The starting design is a nanobody directed at a lasso peptide biosynthesis PqqD family chaperone from Bacillales. All structures and binding outcomes described here are computational estimates, and none has been measured.

Target sequence: MSTNQSLLPARPIQRETGNIASDMNGEKVLLNVNKGKYFNLGEIGGVIWELLEQPMSIRSIVDQLLSIYAVERATCEQQLLAFLDQLLDEGLIFMHDEVRD

Starting design: QVKLQQSGGGLVQPGGSLRLSCAASESIISKGNLGWYRQAPGNQRELVATILIGGRLYYADSVKGRFTISRDNAKNTVYLQMNNLEPGDTAVYYCNLFNGYGISEVDEYWGQGTQVTVSS

Residues are numbered sequentially along each chain, not by an antibody scheme, and every mutation is in the binder.

The nanobody lies along the target helix spanning Ala74 to Leu87. Its framework residues Tyr37 and Leu47 cover one end, at target Ala74, Glu77 and Gln78, while framework Asp61 pairs with target Arg59. CDR2 bridges the helix and the target's N-terminal loop, with Leu52 and Tyr58 against target Leu81, Arg56 near the acidic target residues Asp85 and Asp89, and the Leu57 backbone bonded to the loop. In CDR3, Phe98 rests on target Ala82 and Tyr101 on target Gln86. This design is the first lead.

## Round 1: Gly55Leu and Phe98Ile

Gly55 in CDR2 only grazes target Asp85, and Phe98 in CDR3 rests on target Ala82. Assessed with both mutations, the binder is predicted to underperform the current lead by a wide margin. No reliable binding geometry emerges. The CDR2 turn may need glycine's flexibility, or β-branched isoleucine may fit poorly against the helix. The starting design stays.

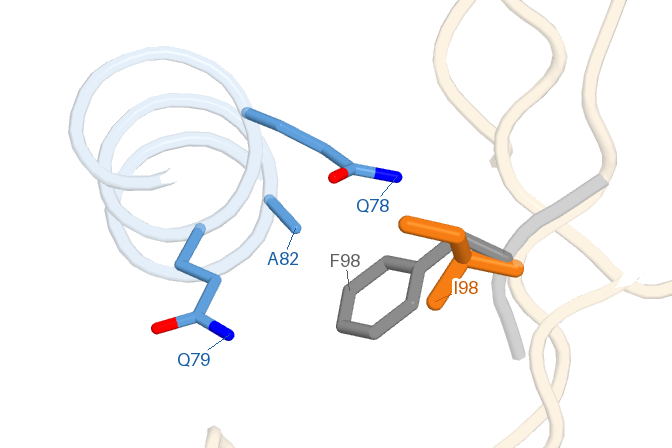
Phe98Ile overlaid on the earlier pose near target Gln78, Gln79 and Ala82, with the old side chain gray, the new one orange and target residues blue. Only one of the repeated predictions is pictured each time, with dashes for its possible hydrogen bonds; the discussion ignores those that don't recur across predictions.

## Round 2: Leu52Glu and Glu108Arg

Leu52 nestles against target Leu7, Leu81 and Asp85, whereas Glu108 in CDR3 makes no lasting contact. With these mutations, the predicted association deteriorates sharply, and both are dropped. The model cannot place the binder with confidence. Position 52 is the likelier cause, since glutamate would bring a negative charge between two leucines and beside an aspartate.

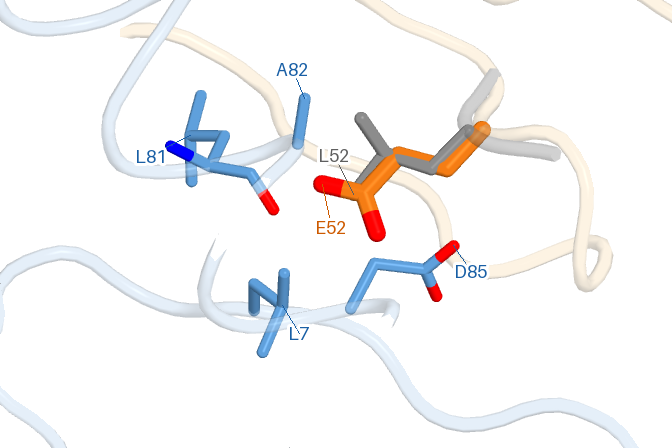
Leu52Glu overlaid on the earlier pose, with target Leu7, Leu81, Ala82 and Asp85.

## Round 3: Leu52Val and Arg56Lys

Leu52 changes here together with Arg56, which lies against target Leu7 and Leu88, hydrogen-bonds to the Asp85 backbone and forms salt bridges with Asp85 and Asp89. The variant is predicted to hold the target less firmly and is not kept. Its placement is uncertain, although both mutations are conservative. Valine may be too short to span the target leucines, but lysine's share is unknown.

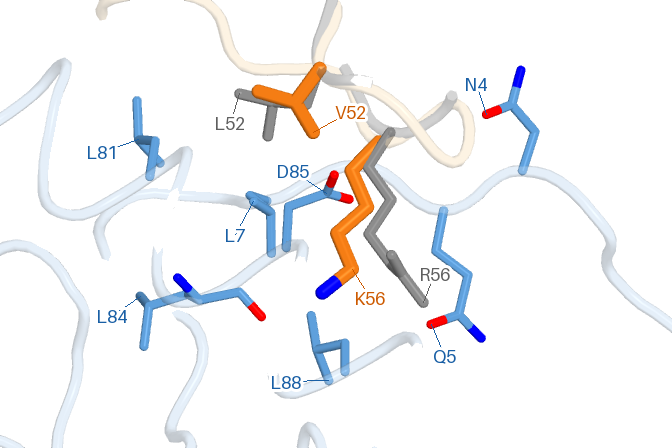
Arg56Lys and Leu52Val overlaid on the earlier pose, near target Leu7, Leu81, Asp85 and Leu88.

## Round 4: Leu52Asp, Leu57Glu, Tyr59Ile and Ile103Leu

Leu52 sits by the target leucines, Leu57 shares backbone hydrogen bonds with target Gln5 and Leu7, Tyr59 brushes target Pro9, and Ile103 has no stable partner. After these mutations, the binder is expected to hold on far more loosely than the current lead, which stays. No dependable complex is modelled. An acid at position 52 is again suspect, though the mutations cannot be judged separately.

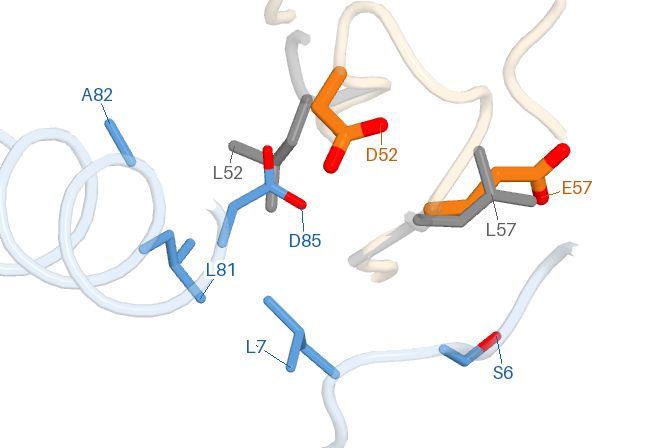
Leu52Asp and Leu57Glu overlaid on the earlier pose, with target Ser6, Leu7, Leu81 and Asp85.

## Round 5: Arg56Tyr and Leu57Ala

Arg56 pairs with the target's aspartates, and Leu57 bonds to its N-terminal loop. Assessed together, these mutations leave the binder far behind the current lead in the prediction, and neither is kept. The binding mode is unresolved. A rigid ring may crowd this junction, and alanine, though able to make the same backbone bonds, may support the extended backbone less well.

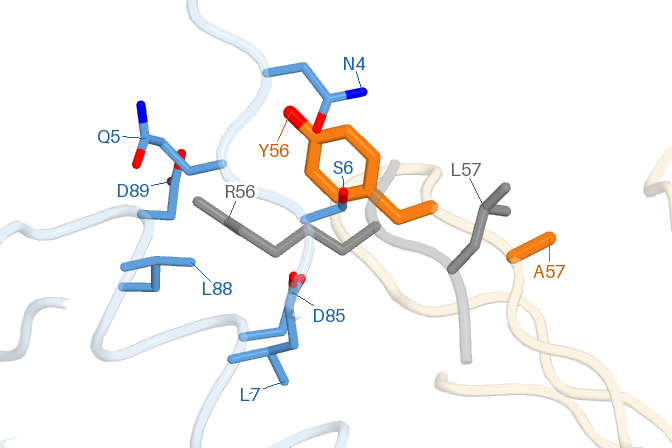
Arg56Tyr and Leu57Ala beside target Gln5, Leu7, Asp85, Leu88 and Asp89.

## Round 6: Tyr101Phe and Gly102Phe

Tyr101 leans on target Gln86, and Gly102 has no persistent contact. With phenylalanine at both, the predicted association seems to hold, and the lead is unchanged. Phe101 meets target Ala82, Phe83 and Gln86, while Phe102 reaches target Ile44, Ile48 and Phe83. CDR3 can apparently reach a nonpolar patch, but these contacts do not explain the lack of gain.

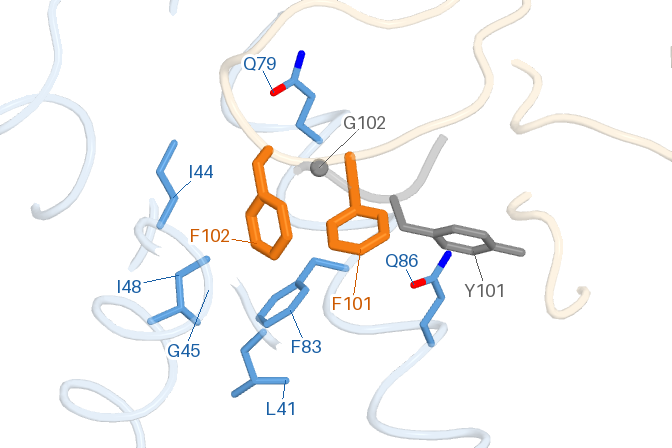
Tyr101Phe and Gly102Phe among target Ile44, Ile48, Phe83 and Gln86.

## Round 7: Ile53Lys and Gly100Arg

Ile53 in CDR2 skims target Asp85, and Gly100 in CDR3 has no steady partner. With these mutations, the binder is predicted to hold the target more firmly, and it becomes the current lead. Arg100 hydrogen-bonds to target Gln79, while Lys53 remains marginal to Asp85. The new bond may help, as may positive charge near an acidic helix.

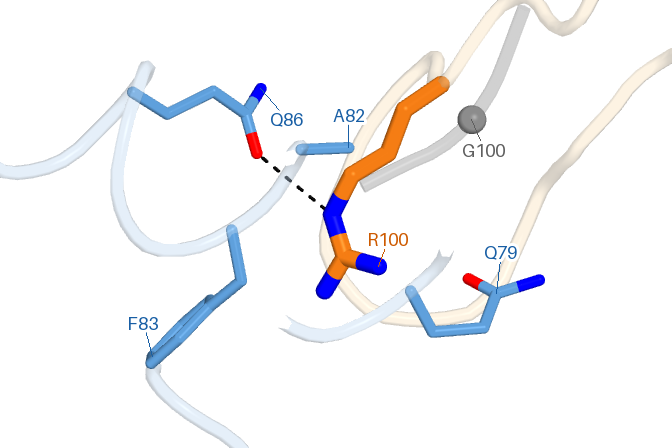
Gly100Arg beside target Gln79, Ala82, Phe83 and Gln86.

## Round 8: Thr50Tyr and Arg56Thr

Thr50 lightly touches target Leu81. Arg56 lies along target Gln5, Leu7 and Leu88 and keeps its salt bridges. After both mutations, the modelled binder holds on more loosely than the current lead and is set aside. Tyr50 only brushes target Gln78, which binder Leu47 now contacts, and Thr56 rests on target Ser6 and Leu7. The salt bridges are apparently lost without compensation, though the bulky tyrosine could also be responsible.

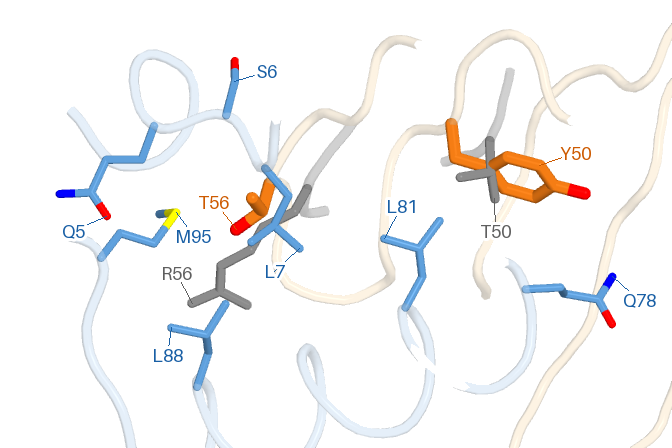
Arg56Thr and Thr50Tyr with target Ser6, Leu7, Gln78 and Leu81.

## Round 9: Tyr58Ile and Ile103Leu

Tyr58 covers target Pro9 and Leu81, and in this lead Ile103 touches target Asn40 and Leu41. Assessed with both mutations, the binder is predicted to underperform the current lead, which stays.

The pose shifts. Ile58 moves to target Ala74, Glu77 and Gln78, binder Leu52 loses target Leu7, and binder Tyr37 loses target Ala74. Leu103 meets target Phe39, Leu41, Phe83, Gln86 and Leu87, a good chemical match, so losing the ring at position 58 seems the likelier cost.

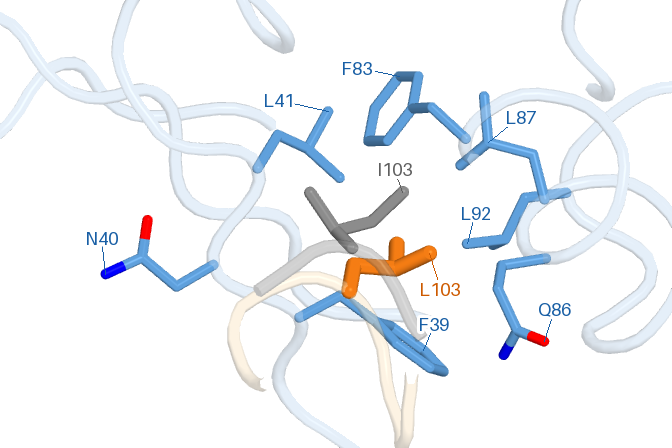
Ile103Leu, with the old binder overlaid on the new pose, near target Phe39, Leu41, Phe83 and Leu87.

## Round 10: Asn33Ala and Gly54Ser

Asn33 in CDR1 grazes target Ala82, and Gly54 bonds to target Asp85 through its backbone. With these mutations, the predicted association seems to improve, and both are carried forward. Ser54 keeps the backbone bond and adds a side-chain hydrogen bond to Asp85, while Ala33 just reaches target Gln78. A small hydroxyl suits a nearby carboxylate and plausibly contributes, although it is not tested alone.

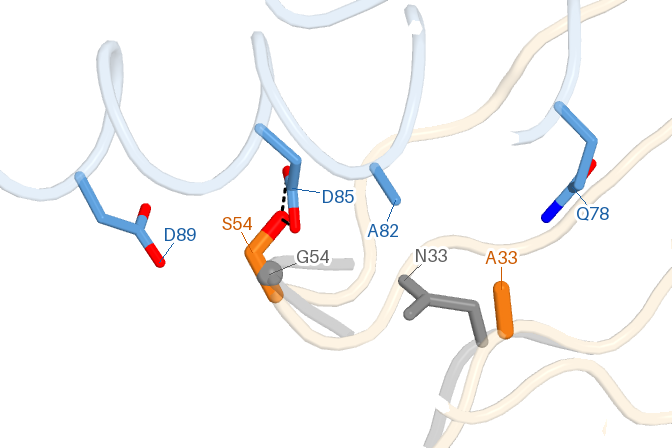
Gly54Ser and Asn33Ala with target Gln78, Ala82, Asp85 and Asp89.

## Round 11: Arg56Lys and Tyr59Ser

Arg56 contacts target Leu7, Leu88, Asp85 and Asp89, while Tyr59 is at the edge of target Pro9. The variant is predicted to hold the target less firmly and is discarded.

Lys56 keeps only the Asp85 salt bridge, and the pose moves. Ser59 hydrogen-bonds to target Asn4 and pairs backbones with target Gln5 and Leu7, while binder Leu52 and Leu57 lose their respective packing and backbone bond with Leu7. This altered pairing with the loop may be less favorable.

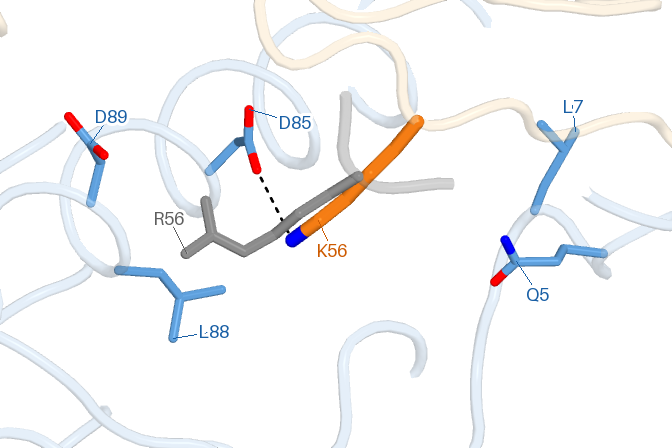
Arg56Lys near target Leu7, Asp85, Leu88 and Asp89.

## Round 12: Leu52Asp and Arg56Val

Leu52 and Arg56 both touch target Leu7 and Asp85. After these mutations, the binder is expected to hold on far more loosely than the current lead, and neither is retained. No credible arrangement is found. Placing an acid beside target Asp85 while removing a neighboring positive charge probably causes repulsion, on top of lost nonpolar contact.

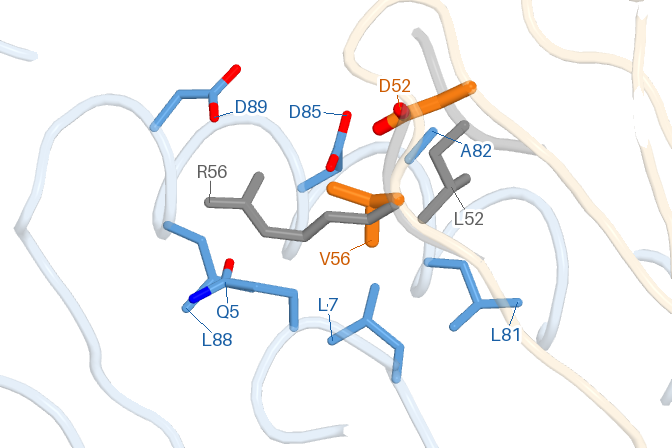
Leu52Asp and Arg56Val overlaid on the earlier pose, with target Leu7, Leu81, Asp85 and Asp89.

## Round 13: Leu34Met, Phe98Leu, Tyr101Pro and Ile103Leu

In this lead, Phe98 rests against target Gln78, Gln79 and Ala82, while Leu34, Tyr101 and Ile103 lack consistent contacts. Assessed with all four mutations, the binder is predicted to outperform the current lead and replaces it.

Leu103 settles against target Phe39, Leu41, Gln86 and Leu87. Leu98 keeps target Gln78 and Gln79, Met34 brushes Gln78, and Pro101 stays clear. Binder Leu52 gains target Ala82, and binder Lys53 and Arg100 gain backbone hydrogen bonds to target Asp85 and Gln86, respectively. Proline may steady CDR3 so that leucine fits the nonpolar patch, but Ile103Leu also appears in weaker predicted variants, so credit goes to the combination.

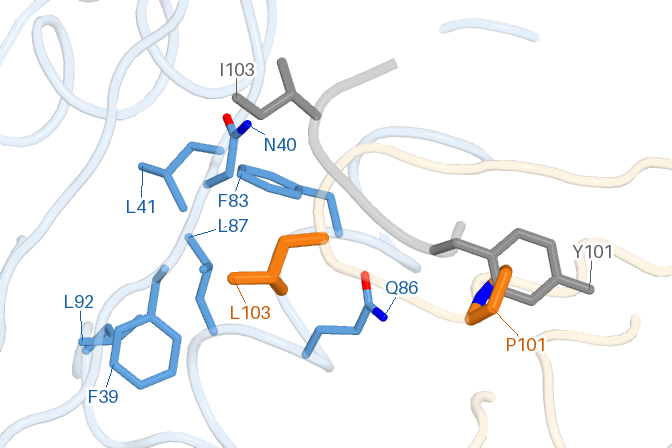
Ile103Leu and Tyr101Pro, with the old binder overlaid on the new pose, near target Phe39, Leu41, Gln86 and Leu87.

## Round 14: Leu52Ile and Ser54Ile

Leu52 contacts target Leu7, Leu81, Ala82 and Asp85, and Ser54 hydrogen-bonds to Asp85. With isoleucine at both, the predicted association deteriorates greatly, so the lead stands. Ile52 keeps only target Leu81 and Asp85, and Ile54 disengages. Binder Lys53 trades its backbone bond to Asp85 for a salt bridge with target Asp89. Both leucine's shape and the hydrogen bonds around Asp85 may matter.

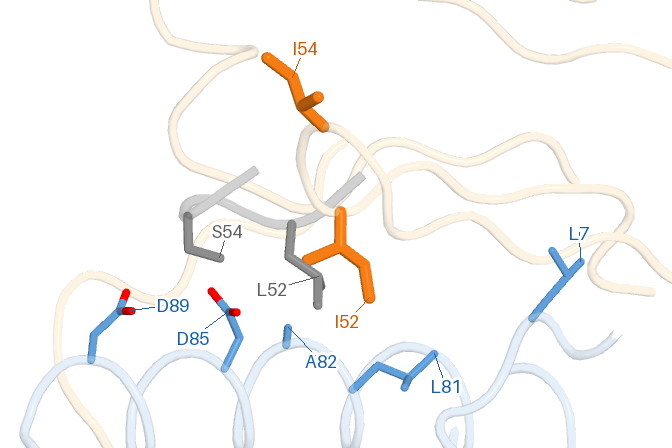
Leu52Ile and Ser54Ile with target Leu7, Leu81, Ala82, Asp85 and Asp89.

## Round 15: Arg100Ser and Gly102Thr

Arg100 now lies across target Ala82, Phe83 and Gln86, and both it and Gly102 hydrogen-bond to Gln86. With these mutations, the binder is predicted to hold the target about as firmly, and the lead is retained. Ser100 just grazes Gln86, Thr102 makes no stable contact, and binder Leu52 loses target Ala82. These losses cost surprisingly little, suggesting that the Gln86 bonds are dispensable here.

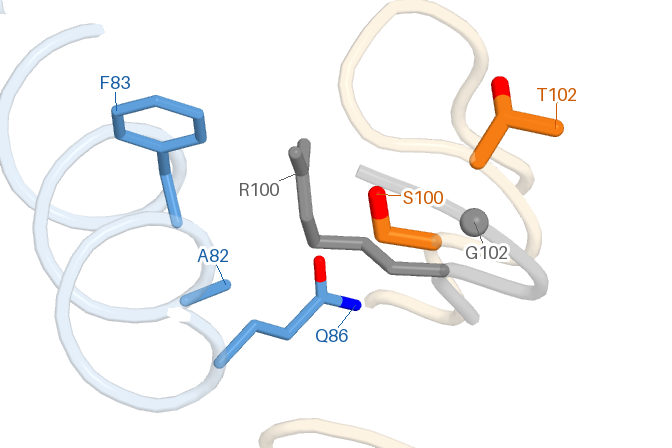
Arg100Ser and Gly102Thr beside target Ala82, Phe83 and Gln86.

## Round 16: Arg100Leu and Leu103Phe

Arg100 covers target Ala82, Phe83 and Gln86, and Leu103 touches target Phe39, Leu41, Gln86 and Leu87. After these mutations, the modelled binder holds on about as tightly as the current lead, which stays. Leu100 covers the same surface without hydrogen bonds, Phe103 adds target Phe83, and binder Val106 reaches target Gln79. Binder Lys53 loses its Asp85 bond. Added packing may offset the lost polar contacts.

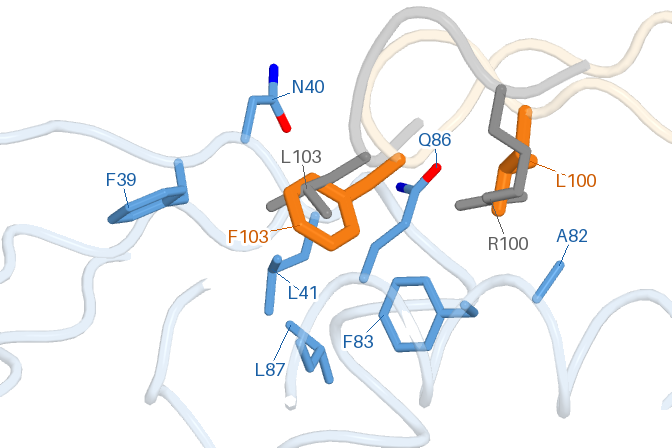
Leu103Phe and Arg100Leu among target Phe39, Leu41, Phe83, Gln86 and Leu87.

## Round 17: Ser104Tyr and Glu108Ser

Ser104 skims the target strand at Asn40, Leu41 and Gly42, while Glu108 has no regular partner. Assessed with both mutations, the binder is predicted to perform like the current lead and is not adopted. Tyr104 lies against target Asn40 and Ser108 stays unengaged, while binder Arg100 and Gly102 lose their backbone bonds to target Gln86. A small peripheral gain may balance a small loss.

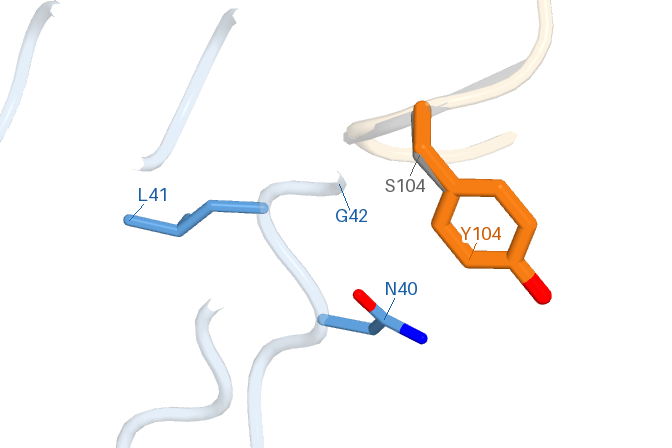
Ser104Tyr beside target Asn40, Leu41 and Gly42.

## Round 18: Gly35Ala and Arg56Gly

Gly35 in CDR1 grazes target Gln78. Arg56 rests on target Gln5, Leu7 and Leu88 and forms salt bridges with Asp85 and Asp89. With these mutations, the predicted association seems to improve, and both are kept.

Ala35 and binder Thr50 now fit against target Gln78. Gly56 only brushes target Ser6 and Leu7, and binder Leu57 loses its backbone bond to Leu7, but binder Ser54 gains backbone and side-chain hydrogen bonds to Ser6. The salt bridges are therefore not essential in this design. Glycine may let the loops meet in a way that other replacements do not, although alanine's added packing could also account for the gain.

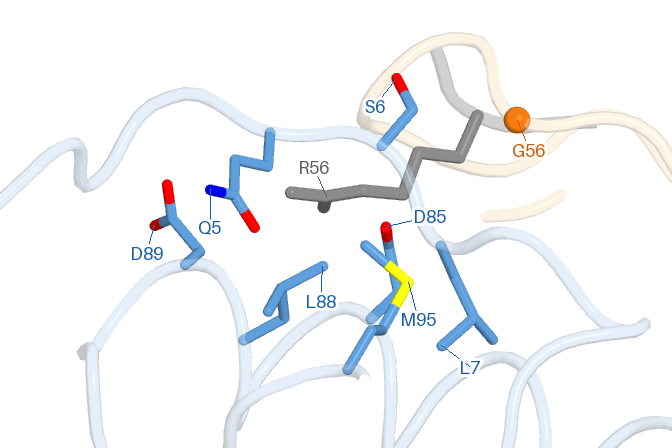
Arg56Gly near target Ser6, Leu7, Asp85, Leu88 and Asp89.

## The final design

The round 18 variant is the best overall, with a confidently modelled interface and much stronger predicted binding than the start. It carries Asn33Ala, Leu34Met, Gly35Ala, Ile53Lys, Gly54Ser, Arg56Gly, Phe98Leu, Gly100Arg, Tyr101Pro and Ile103Leu.

Final sequence: QVKLQQSGGGLVQPGGSLRLSCAASESIISKGAMAWYRQAPGNQRELVATILKSGGLYYADSVKGRFTISRDNAKNTVYLQMNNLEPGDTAVYYCNLLNRPGLSEVDEYWGQGTQVTVSS

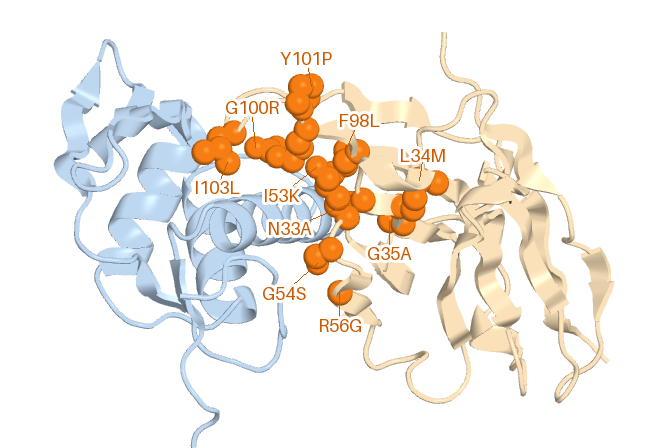
The final complex, with the target pale blue, the binder pale orange and side chains that differ from the start as orange spheres.

## What the target wants from a binder

The predictions favor a binder that follows the target helix and grips the surfaces on either side. In CDR2, they favor Leu52 against target Leu7, Leu81 and Asp85, aromatic Tyr58 on Leu81, and hydrogen bonds to Asp85 from the Lys53 backbone and a small polar Ser54, which also reaches target Ser6. Around target Gln78, they favor close packing by binder Ala35, Tyr37, Leu47, Thr50 and Leu98.

In CDR3, they favor a hydrophobic residue at position 103, leucine or perhaps phenylalanine, against target Phe39, Leu41, Phe83 and Leu87. Positions 100, 102 and 104 appear tolerant, and extra bulk in this loop does not reliably help.

The predictions argue against acidic or β-branched residues at binder position 52, isoleucine at 54 or 58, and changes that shift CDR2 off its pose. At position 56, arginine and glycine appear in leads, whereas lysine, threonine, valine and tyrosine appear only in variants predicted to be weaker. Because every round combines mutations, each of these preferences remains an inference.